# Side-chain changes in a minibinder against a Pyrobaculum SpoVT/AbrB domain protein

A binder at this site had to cover exposed aromatic rings while accommodating the arginines and glutamates around them, whose charges are costly to bury without partners. The target was a helical surface of a SpoVT/AbrB domain protein from Pyrobaculum, and the binder had 76 residues. All structures and binding effects described here were computed, not measured.

Target sequence: MATKFVRRVQKIKTGSFIVSLPREWVEKNGISAHDPLLVFEDANNNVIIRIPVTSCETEIDASALDVGAMAELVKQLYVLGVNKIVVKKSNGAGLSILRDLRKELIGYEIEDFGKDWIVVAIRDDVEAVDETNVRRLMNKYLSFLREIIDSICRLRDGSEVRELIQESKRVARYLQRTLSIAIKEPERNKMPYPVFAAFYEIALRLREIGYYVYRMADFLPGIRKQEALEKMCSLCTRAFDTKDLEELIQLREELNKTEEESLPSLNPYEAHMAFAMRRIMFNMVRIAETLQVARVALSTTCKPTKRI

Starting binder: MLTGFLEENPGVSDDLRRRWSRFNRRASRLNQKALKWSRKVDGDDDWEADRLFRRLTKKYMFIERIFMRKARRELS

The two are predicted to dock like this:
């Protein structure tokens, strides 16, 4: 369909400025005179016009999925910012697993259910998506990961580490949902495009960091107390205490050097743990680089033109 | 894990201990080579290294379980 129209601004007697809406778009969307539209200025100096919506709903046929696959699909829809999920042709096992997701997903509720159907509602209480809120979620997630790494590196086990992992996953999913909402409902997005793009990439890199942190927990029974691993652990946890790119590069270089010097002494679990820590450090450096590029890109100047 | 189990249970045969030691040395060398190789491909899209380590660890855990079962049979 046509996606680009040129219209000229008109000044009316009251001093207001108007521009006509493309007729094709109006007709396609069934817009009538006096219908309300959202009109807002975004963080990139654009005026955006949107059709107001109340909520976004998705329907799932549970008979086409095993219970585990259904639960994963619901988590994925949550991350995409869906407000309501109607699950049809469900059973008792389906209801049980979806109830358990309340422990894993912030704002997630079972709104209603029957013999063979379930309605999930996800509260969307984020009014604005801005850098402060996104950084708060990012820092909360990093704080959980730091604590998990520290516990693993002190050779602790048990339910405390598993609880920290579960809480960290809740925060990670909520951060991803928050960013999806900024795409879905741009009137909520308060970030200029370089900042938003940066945090979108950072969320993906944090997911990779989390993957390797959780992997380290799997190797804990095979890890011995030894000086080289303690040093690598210290370097890795210190990376979570800094946002300075130069310091992160130095910590990564020292971790790589320590790994190389200790190679003959590592058993298979310890070698895999060292690999995981190297991947964590790589992504921490990339996050800092991404933020630096975004700060430079904010000074980008775009000159308007009246010639089309 | 098995190494710790063998240290705490002197009743397990010397033959089983020798077999475990030999396997463990080979596995350690293989993982060390994998770790060294992975530094050469370290980058944004190096999921091959992750797949290699997952495979190596899965095989090691499988063999370790077999040895553990044999060690327990010797003690029963």
């Amino acid at each position: 369909m046509a996606t680009k129209f040129v219209r000229r601004v008109q000044k009316i007697k009251t001093g207001s400025f108007i521009v006509s809406l493309p007729r094709e778009w109006v007709e396609k969307n069934g817009i009538s005179a006096h219908d309300p539209l959202l009109v807002f200025e975004d963080a990139n100096n654009n005026v955006i016009i949107r059709i107001p919506v109340t909520s976004c709903e998705t329907e799932i046929d549970a008979s086409a999925l095993d219970v585990g696959a259904m639960a994963e699909l619901v988590k994925q829809l949550y991350v995409l910012g869906v407000n309501k999920i109607v699950v049809k042709k469900s059973n008792g096992a389906g209801l049980s697993i979806l109830r358990d997701l309340r422990k894993e997903l912030i704002g997630y509720e079972i709104e209603d259910f029957g013999k063979d159907w379930i309605v999930v509602a996800i509260r969307d209480d984020v009014e604005a998506v801005d850098e402060t809120n996104v950084r708060r979620l990012m820092n909360k997630y990093l704080s959980f990961l730091r604590e998990i790494i520290d516990s693993i590196c002190r050779l602790r086990d048990g339910s405390e580490v598993r609880e920290l992992i579960q809480e960290s996953k809740r925060v990670a999913r909520y951060l991803q949902r928050t960013l999806s909402i900024a795409i879905k409902e741009p009137e909520r997005n308060k970030m200029p495009y370089p900042v938003f793009a940066a945090f979108y990439e950072i969320a993906l890199r944090l997911r990779e960091i989390g993957y390797y942190v959780y992997r380290m927990a799997d190797f804990l029974p095979g890890i011995r107390k030894q000086e080289a691993l303690e040093k690598m652990c210290s370097l890795c946890t210190r990376a979570f205490d800094t946002k300075d790119l130069e310091e992160l590069i130095q910590l990564r270089e020292e971790l790589n050097k320590t790994e190389e010097e200790s190679l003959p002494s590592l058993n298979p679990y310890e070698a895999h743990m060292a690999f995981a820590m190297r991947r964590i450090m790589f992504n921490m450096v990339r996050i800092a680089e991404t933020l630096q590029v975004a700060r430079v890109a904010l000074s980008t100047t775009c000159k308007p033109t009246k010639r089309i | 894990m098995l190494t710790g189990f063998l240290e705490e249970n002197p009743g397990v045969s010397d033959d089983l201990r020798r077999r475990w030691s030999r396997f463990n040395r080979r596995a350690s060398r293989l993982n060390q080579k994998a770790l060294k190789w992975s530094r050469k491909v370290d980058g944004d899209d190096d999921w091959e290294a992750d797949r290699l380590f997952r495979r190596l660890t899965k095989k090691y855990m499988f063999i370790e379980r077999i040895f553990m079962r044999k060690a327990r049979r010797e003690l029963s």

The binder presented its second and third helices and the loop between them. Below, residues numbered up to 76 are the binder's, and those above 200 are the target's. Each variant was built on and compared with the running best, initially the starting design.

## Variant 1: serine 38 to isoleucine, alanine 49 to methionine, arginine 54 to glutamate

These changes were predicted to be severely damaging. Ser38 in helix 2 and Ala49 in helix 3 had both rested against target Phe275, with the serine also hydrogen bonding to Arg278. Arg54 had sat near target Arg215, a like charge. The variant could not be placed reliably, but crowding around Phe275 may have outweighed any relief of repulsion.

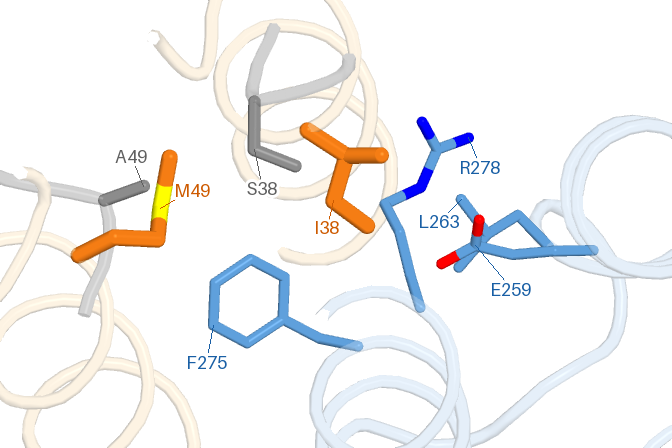
Serine 38 to isoleucine and alanine 49 to methionine, with old side chains gray, new ones orange, and target residues including Phe275 and Arg278 blue. Throughout, dashed lines are the polar contacts of just the one model drawn; some don't hold up in repeat predictions, and the text doesn't count them.

## Variant 2: glutamine 32 to arginine, aspartate 42 to glutamate

The prediction for this pair was heavy damage. Gln32 in helix 2 had hydrogen bonded to the target backbone at Leu263, Pro264 and Leu266, while loop Asp42 formed salt bridges with Arg252, Arg278 and Arg279. Both replacements could in principle do similar work, and with no dependable complex the loss went unexplained.

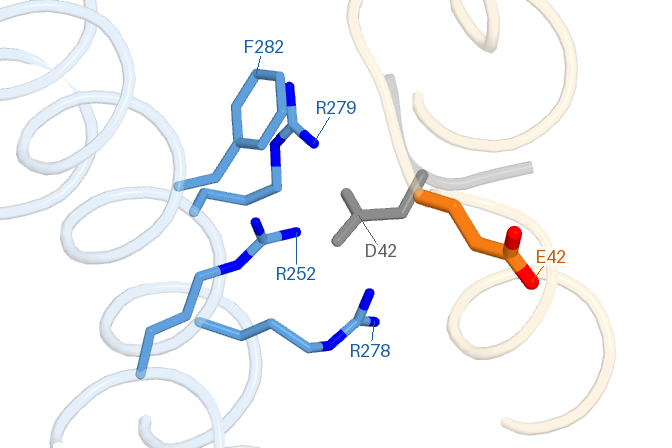
Aspartate 42 to glutamate beside target Arg252, Arg278 and Arg279.

## Variant 3: alanine 27 to serine, aspartate 44 to glutamate

Together these were predicted to be strongly damaging. Ala27 in helix 2 had only grazed target Pro268, whereas loop Asp44 paired with Arg205 and Arg286 and lay against Phe282. The new contacts were uncertain, though glutamate's extra length may have disturbed that fit.

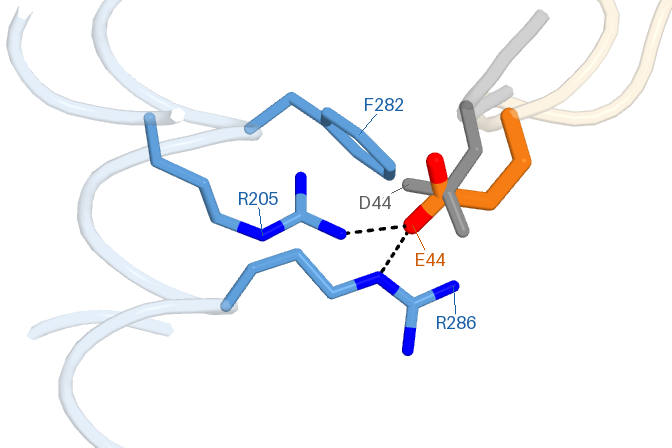
Aspartate 44 to glutamate near target Arg205, Phe282 and Arg286.

## Variant 4: serine 38 to phenylalanine, aspartate 50 to valine, tyrosine 60 to phenylalanine

Severe damage was predicted, and no trustworthy arrangement emerged. In helix 3, Asp50 had hydrogen bonded to target Tyr211 and Tyr212 and paired with Arg215, while Tyr60 touched Pro268 and Tyr269. Valine could supply none of those polar bonds, but added bulk at position 38 was also a plausible cause.

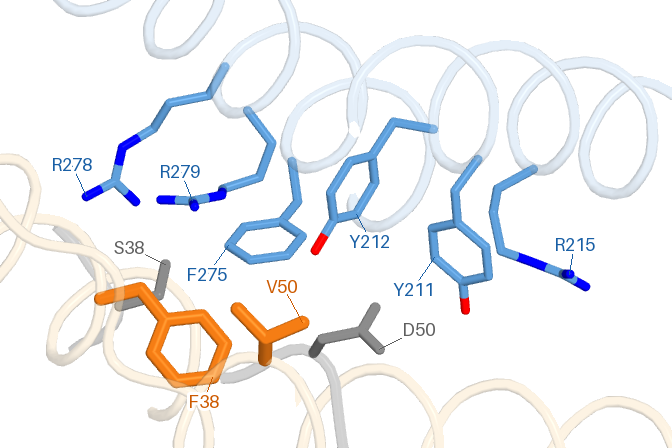
Aspartate 50 to valine and serine 38 to phenylalanine with target Tyr211, Tyr212, Arg215 and Phe275.

## Variant 5: arginine 39 to asparagine, alanine 49 to methionine

This variant was predicted to be highly damaging. Arg39 in helix 2 had formed a salt bridge with target Glu259, but the shorter, neutral asparagine merely brushed Glu260 and Arg278. Met49 kept alanine's contact with Phe275. The missing charge pair offered one explanation, although methionine's size could have contributed.

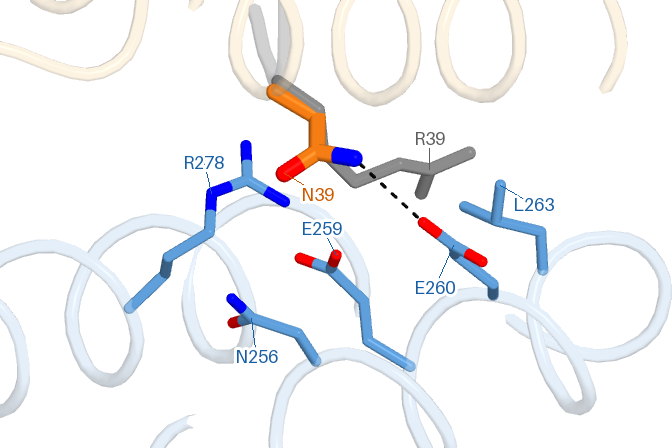
Arginine 39 to asparagine near target Glu259, Glu260 and Arg278.

## Variant 6: asparagine 31 to tryptophan, tryptophan 47 to asparagine

The pair was predicted to be tolerated, with little net effect, and was not kept. In helix 2, Trp31 retained the contact with target Pro268, hydrogen bonded to its backbone and reached Ala271. In helix 3, Asn47 gave up tryptophan's contacts with Glu208, Tyr211 and Tyr212. Either gains offset losses or neither position mattered much.

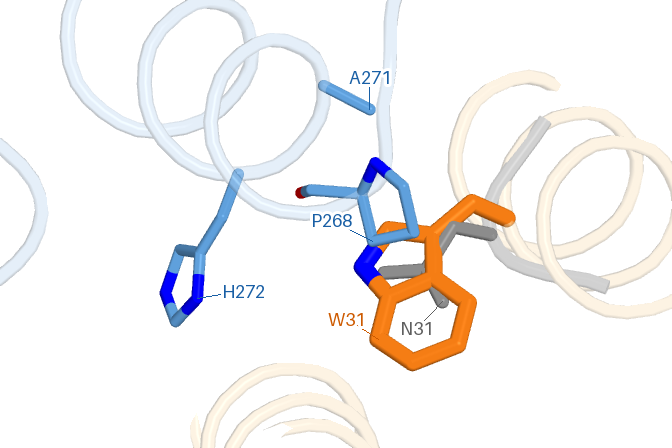
Asparagine 31 to tryptophan beside target Pro268, Ala271 and His272.

## Variant 7: aspartate 42 to tryptophan, glycine 43 to tyrosine

Predicted binding suffered badly, leaving the binder's placement unclear. Asp42 had engaged the target's arginine cluster, and the Gly43 backbone had hydrogen bonded to Arg279. The aromatic replacements removed a complementary charge and probably strained the loop.

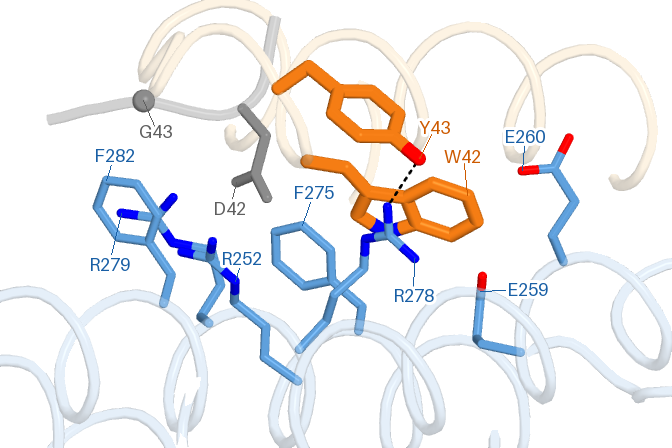
Aspartate 42 to tryptophan and glycine 43 to tyrosine with target Arg252, Arg278 and Arg279.

## Variant 8: glutamine 32 to arginine, glycine 43 to aspartate

This combination was predicted to be very damaging. Gln32 had held the target backbone and Gly43 had held Arg279, but the new contacts could not be established. An acid near arginines might seem suitable, yet the loop may have needed a backbone shape that glycine adopts more easily.

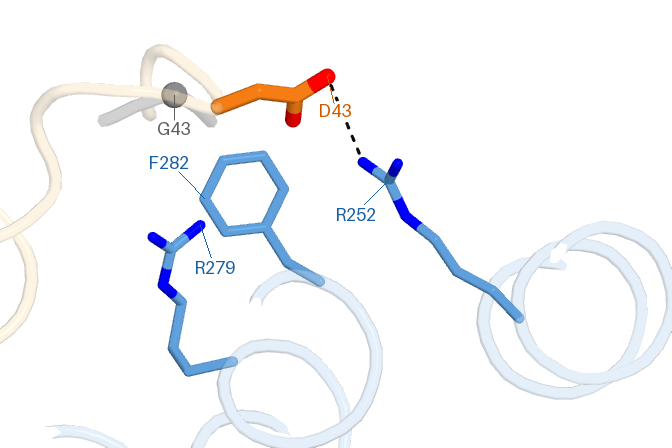
Glycine 43 to aspartate near target Arg252, Arg279 and Phe282.

## Variant 9: asparagine 24 to phenylalanine, serine 38 to tyrosine, arginine 54 to glutamine

The computed effect was severely damaging, with no credible bound structure. Asn24 in helix 2 had scarcely reached target Pro268, and glutamine removed the positive charge near Arg215. A large ring replacing serine against Phe275 was the more obvious suspect, though it was not tested alone.

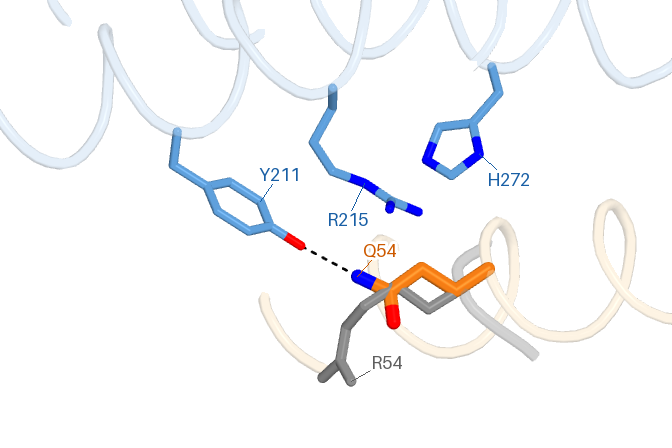
Arginine 54 to glutamine with target Tyr211, Arg215 and His272.

## Variant 10: serine 38 to leucine, aspartate 50 to glutamate

Major damage was predicted here, and the binding geometry was unresolved. Leucine lacked the hydroxyl that had bonded to target Arg278. Glutamate kept the charge of Asp50 but may have been too long for its bonds to Tyr211 and Tyr212.

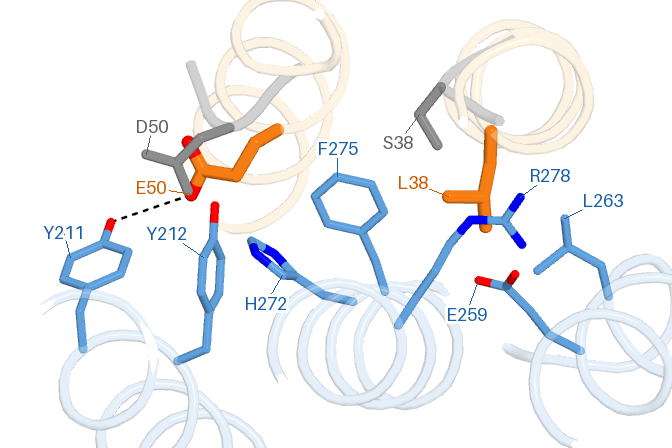
Aspartate 50 to glutamate and serine 38 to leucine near target Tyr211, Tyr212, Phe275 and Arg278.

## Variant 11: glycine 43 to glutamine, arginine 54 to glutamine

The two glutamines were predicted to be strongly damaging. No reliable complex was obtained. Replacing glycine may have disturbed the loop's backbone bond to target Arg279, and removing the like charge beside Arg215 did not rescue the variant.

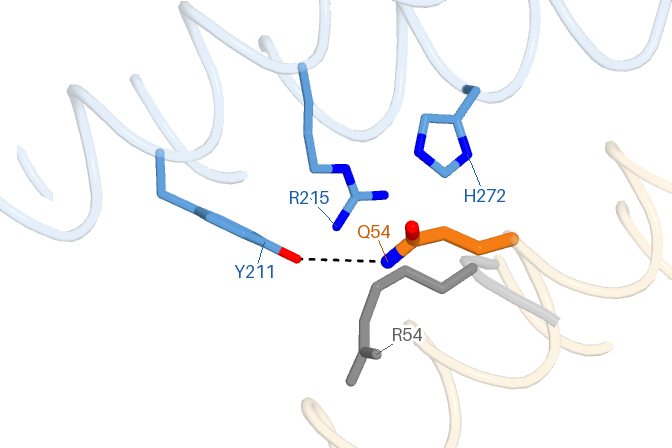
Arginine 54 to glutamine beside target Tyr211, Arg215 and His272.

## Variant 12: asparagine 24 to aspartate, glutamine 32 to arginine, aspartate 46 to asparagine

This set was predicted to be advantageous and became the running best. Asp24 still only skimmed target Pro268, and Arg32 reproduced glutamine's bonds to the target backbone. Loop Asn46 traded a salt bridge with Arg279 for a hydrogen bond to Tyr212 while staying against Arg279.

Elsewhere, binder Leu35 gained contact with Ala274 and a backbone hydrogen bond to Arg278, and Arg39 gained a salt bridge with Glu260. Helix 2 may have seated better, but no single change could be credited. Arg32 had also appeared in two damaging variants, suggesting that its companions mattered.

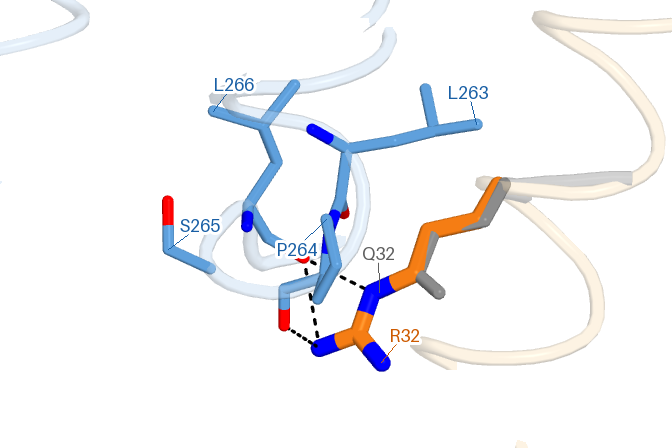
Glutamine 32 to arginine beside target Leu263, Pro264, Ser265 and Leu266.

## Variant 13: serine 38 to tryptophan, glycine 43 to glutamine, aspartate 44 to tyrosine

Against the new running best, these were predicted to be severely damaging. Trp38 touched target Phe275 and Arg279 but lost the Arg278 bond. Gln43 lost the backbone bond to Arg279, and Tyr44 forfeited the salt bridges with Arg205 and Arg286. Binder Arg32 also lost its hydrogen bonds, suggesting that the disruption spread along helix 2.

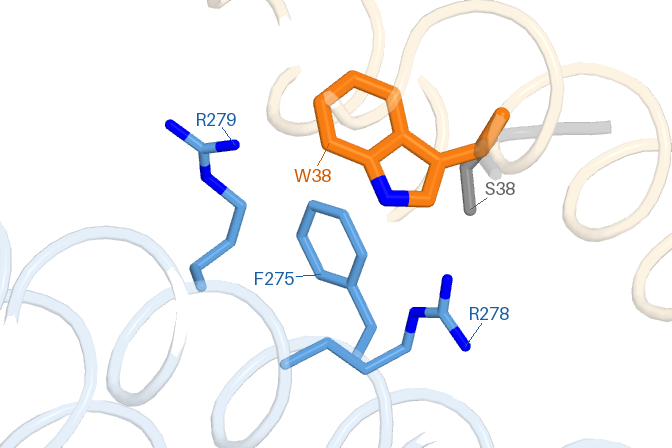
Serine 38 to tryptophan with target Phe275, Arg278 and Arg279.

## Variant 14: asparagine 46 to tyrosine, aspartate 50 to leucine

Heavy damage was predicted for this pair. Tyr46 hydrogen bonded to target Glu208 instead of Tyr212. Leu50 lay against Tyr211 and Phe275 without aspartate's polar bonds, and binder Asp42 lost its salt bridge with Arg279. Nonpolar contact apparently could not replace this polar network.

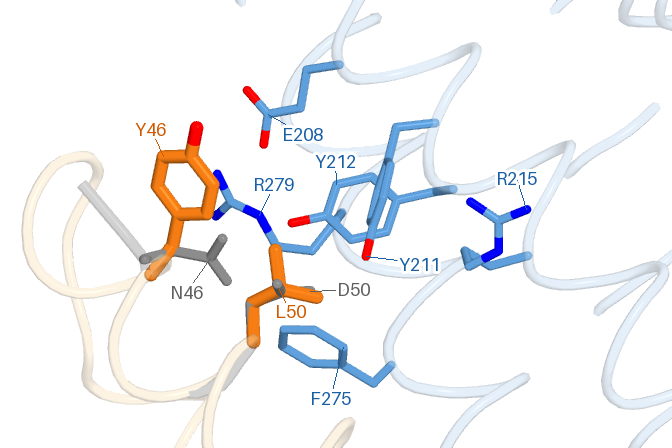
Aspartate 50 to leucine and asparagine 46 to tyrosine near target Glu208, Tyr211, Tyr212 and Phe275.

## Variant 15: arginine 32 to glutamine, phenylalanine 53 to glutamine

These changes were predicted to be tolerated, essentially neutral, and the running best stood. Gln32 made the same bonds to the target backbone as arginine, while Gln53 in helix 3 still touched His272 and Phe275, though no longer Ala271. Neither the charge at 32 nor the ring at 53 appeared essential.

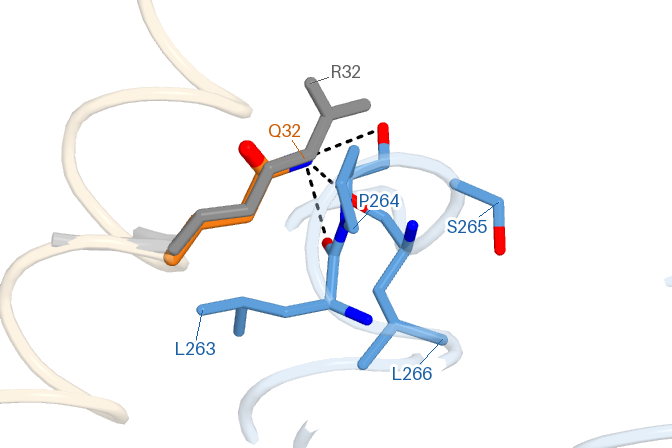
Arginine 32 to glutamine beside target Leu263, Pro264 and Leu266.

## Variant 16: asparagine 31 to histidine, aspartate 42 to glutamate

Predicted to be advantageous, this pair was carried forward. His31 touched target Pro268 as asparagine had. In the running best, Asp42 had paired only with Arg279, whereas Glu42 also reached Arg252 and Arg278 and rested against Phe282. Longer reach plausibly helped, but histidine's share was not isolated, and Glu42 had been part of damaging variant 2, so any benefit seemed to depend on context.

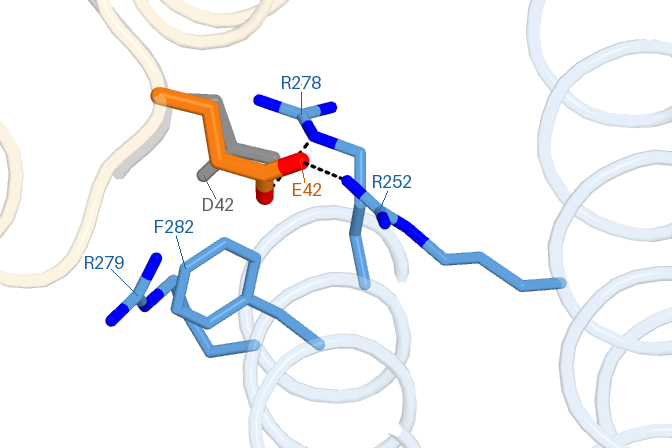
Aspartate 42 to glutamate with target Arg252, Arg278, Arg279 and Phe282.

## The final design and the target's preferences

Variant 16 was the overall best, predicted to be far better than the start. It carried Asp24, His31, Arg32, Glu42 and Asn46.

Final binder: MLTGFLEENPGVSDDLRRRWSRFDRRASRLHRKALKWSRKVEGDDNWEADRLFRRLTKKYMFIERIFMRKARRELS

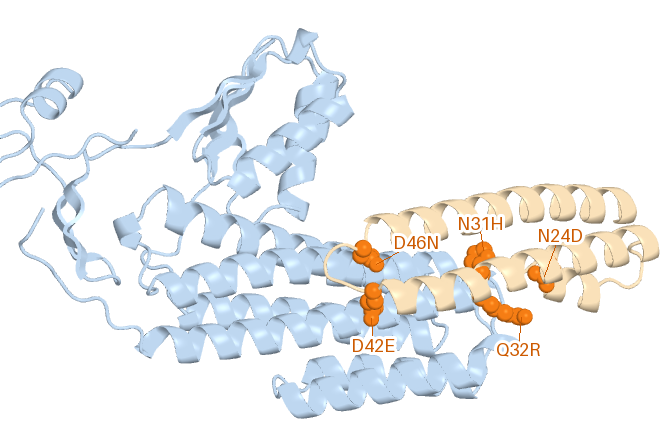
The final complex, with the target pale blue, the binder pale orange and the changed side chains as orange spheres.

The predictions favored an acidic binder loop facing the target's arginines, with a carboxylate at 42, glycine at 43 and aspartate at 44. Asn46 and Asp50 supplied hydrogen bonds to the Tyr211 and Tyr212 patch. Along helix 2, the favored pattern was a hydrogen bond donor at 32, a small serine at 38 against target Phe275, and arginine at 39 facing Glu259 and Glu260. Binder Leu35 provided nonpolar contact, and Thr57, Tyr60, Met61 and Glu64 surrounded target Tyr269, although their individual contributions were untested.

Binder positions 31, 47 and 53 appeared more forgiving. With the caution that changes always came in groups, the predictions argued against enlarging 38 or 49, removing the charge at 39 or 42, or replacing Gly43, Asp44 or Asp50. They also gave no support for replacing Arg54, despite its like-charged neighbor on the target.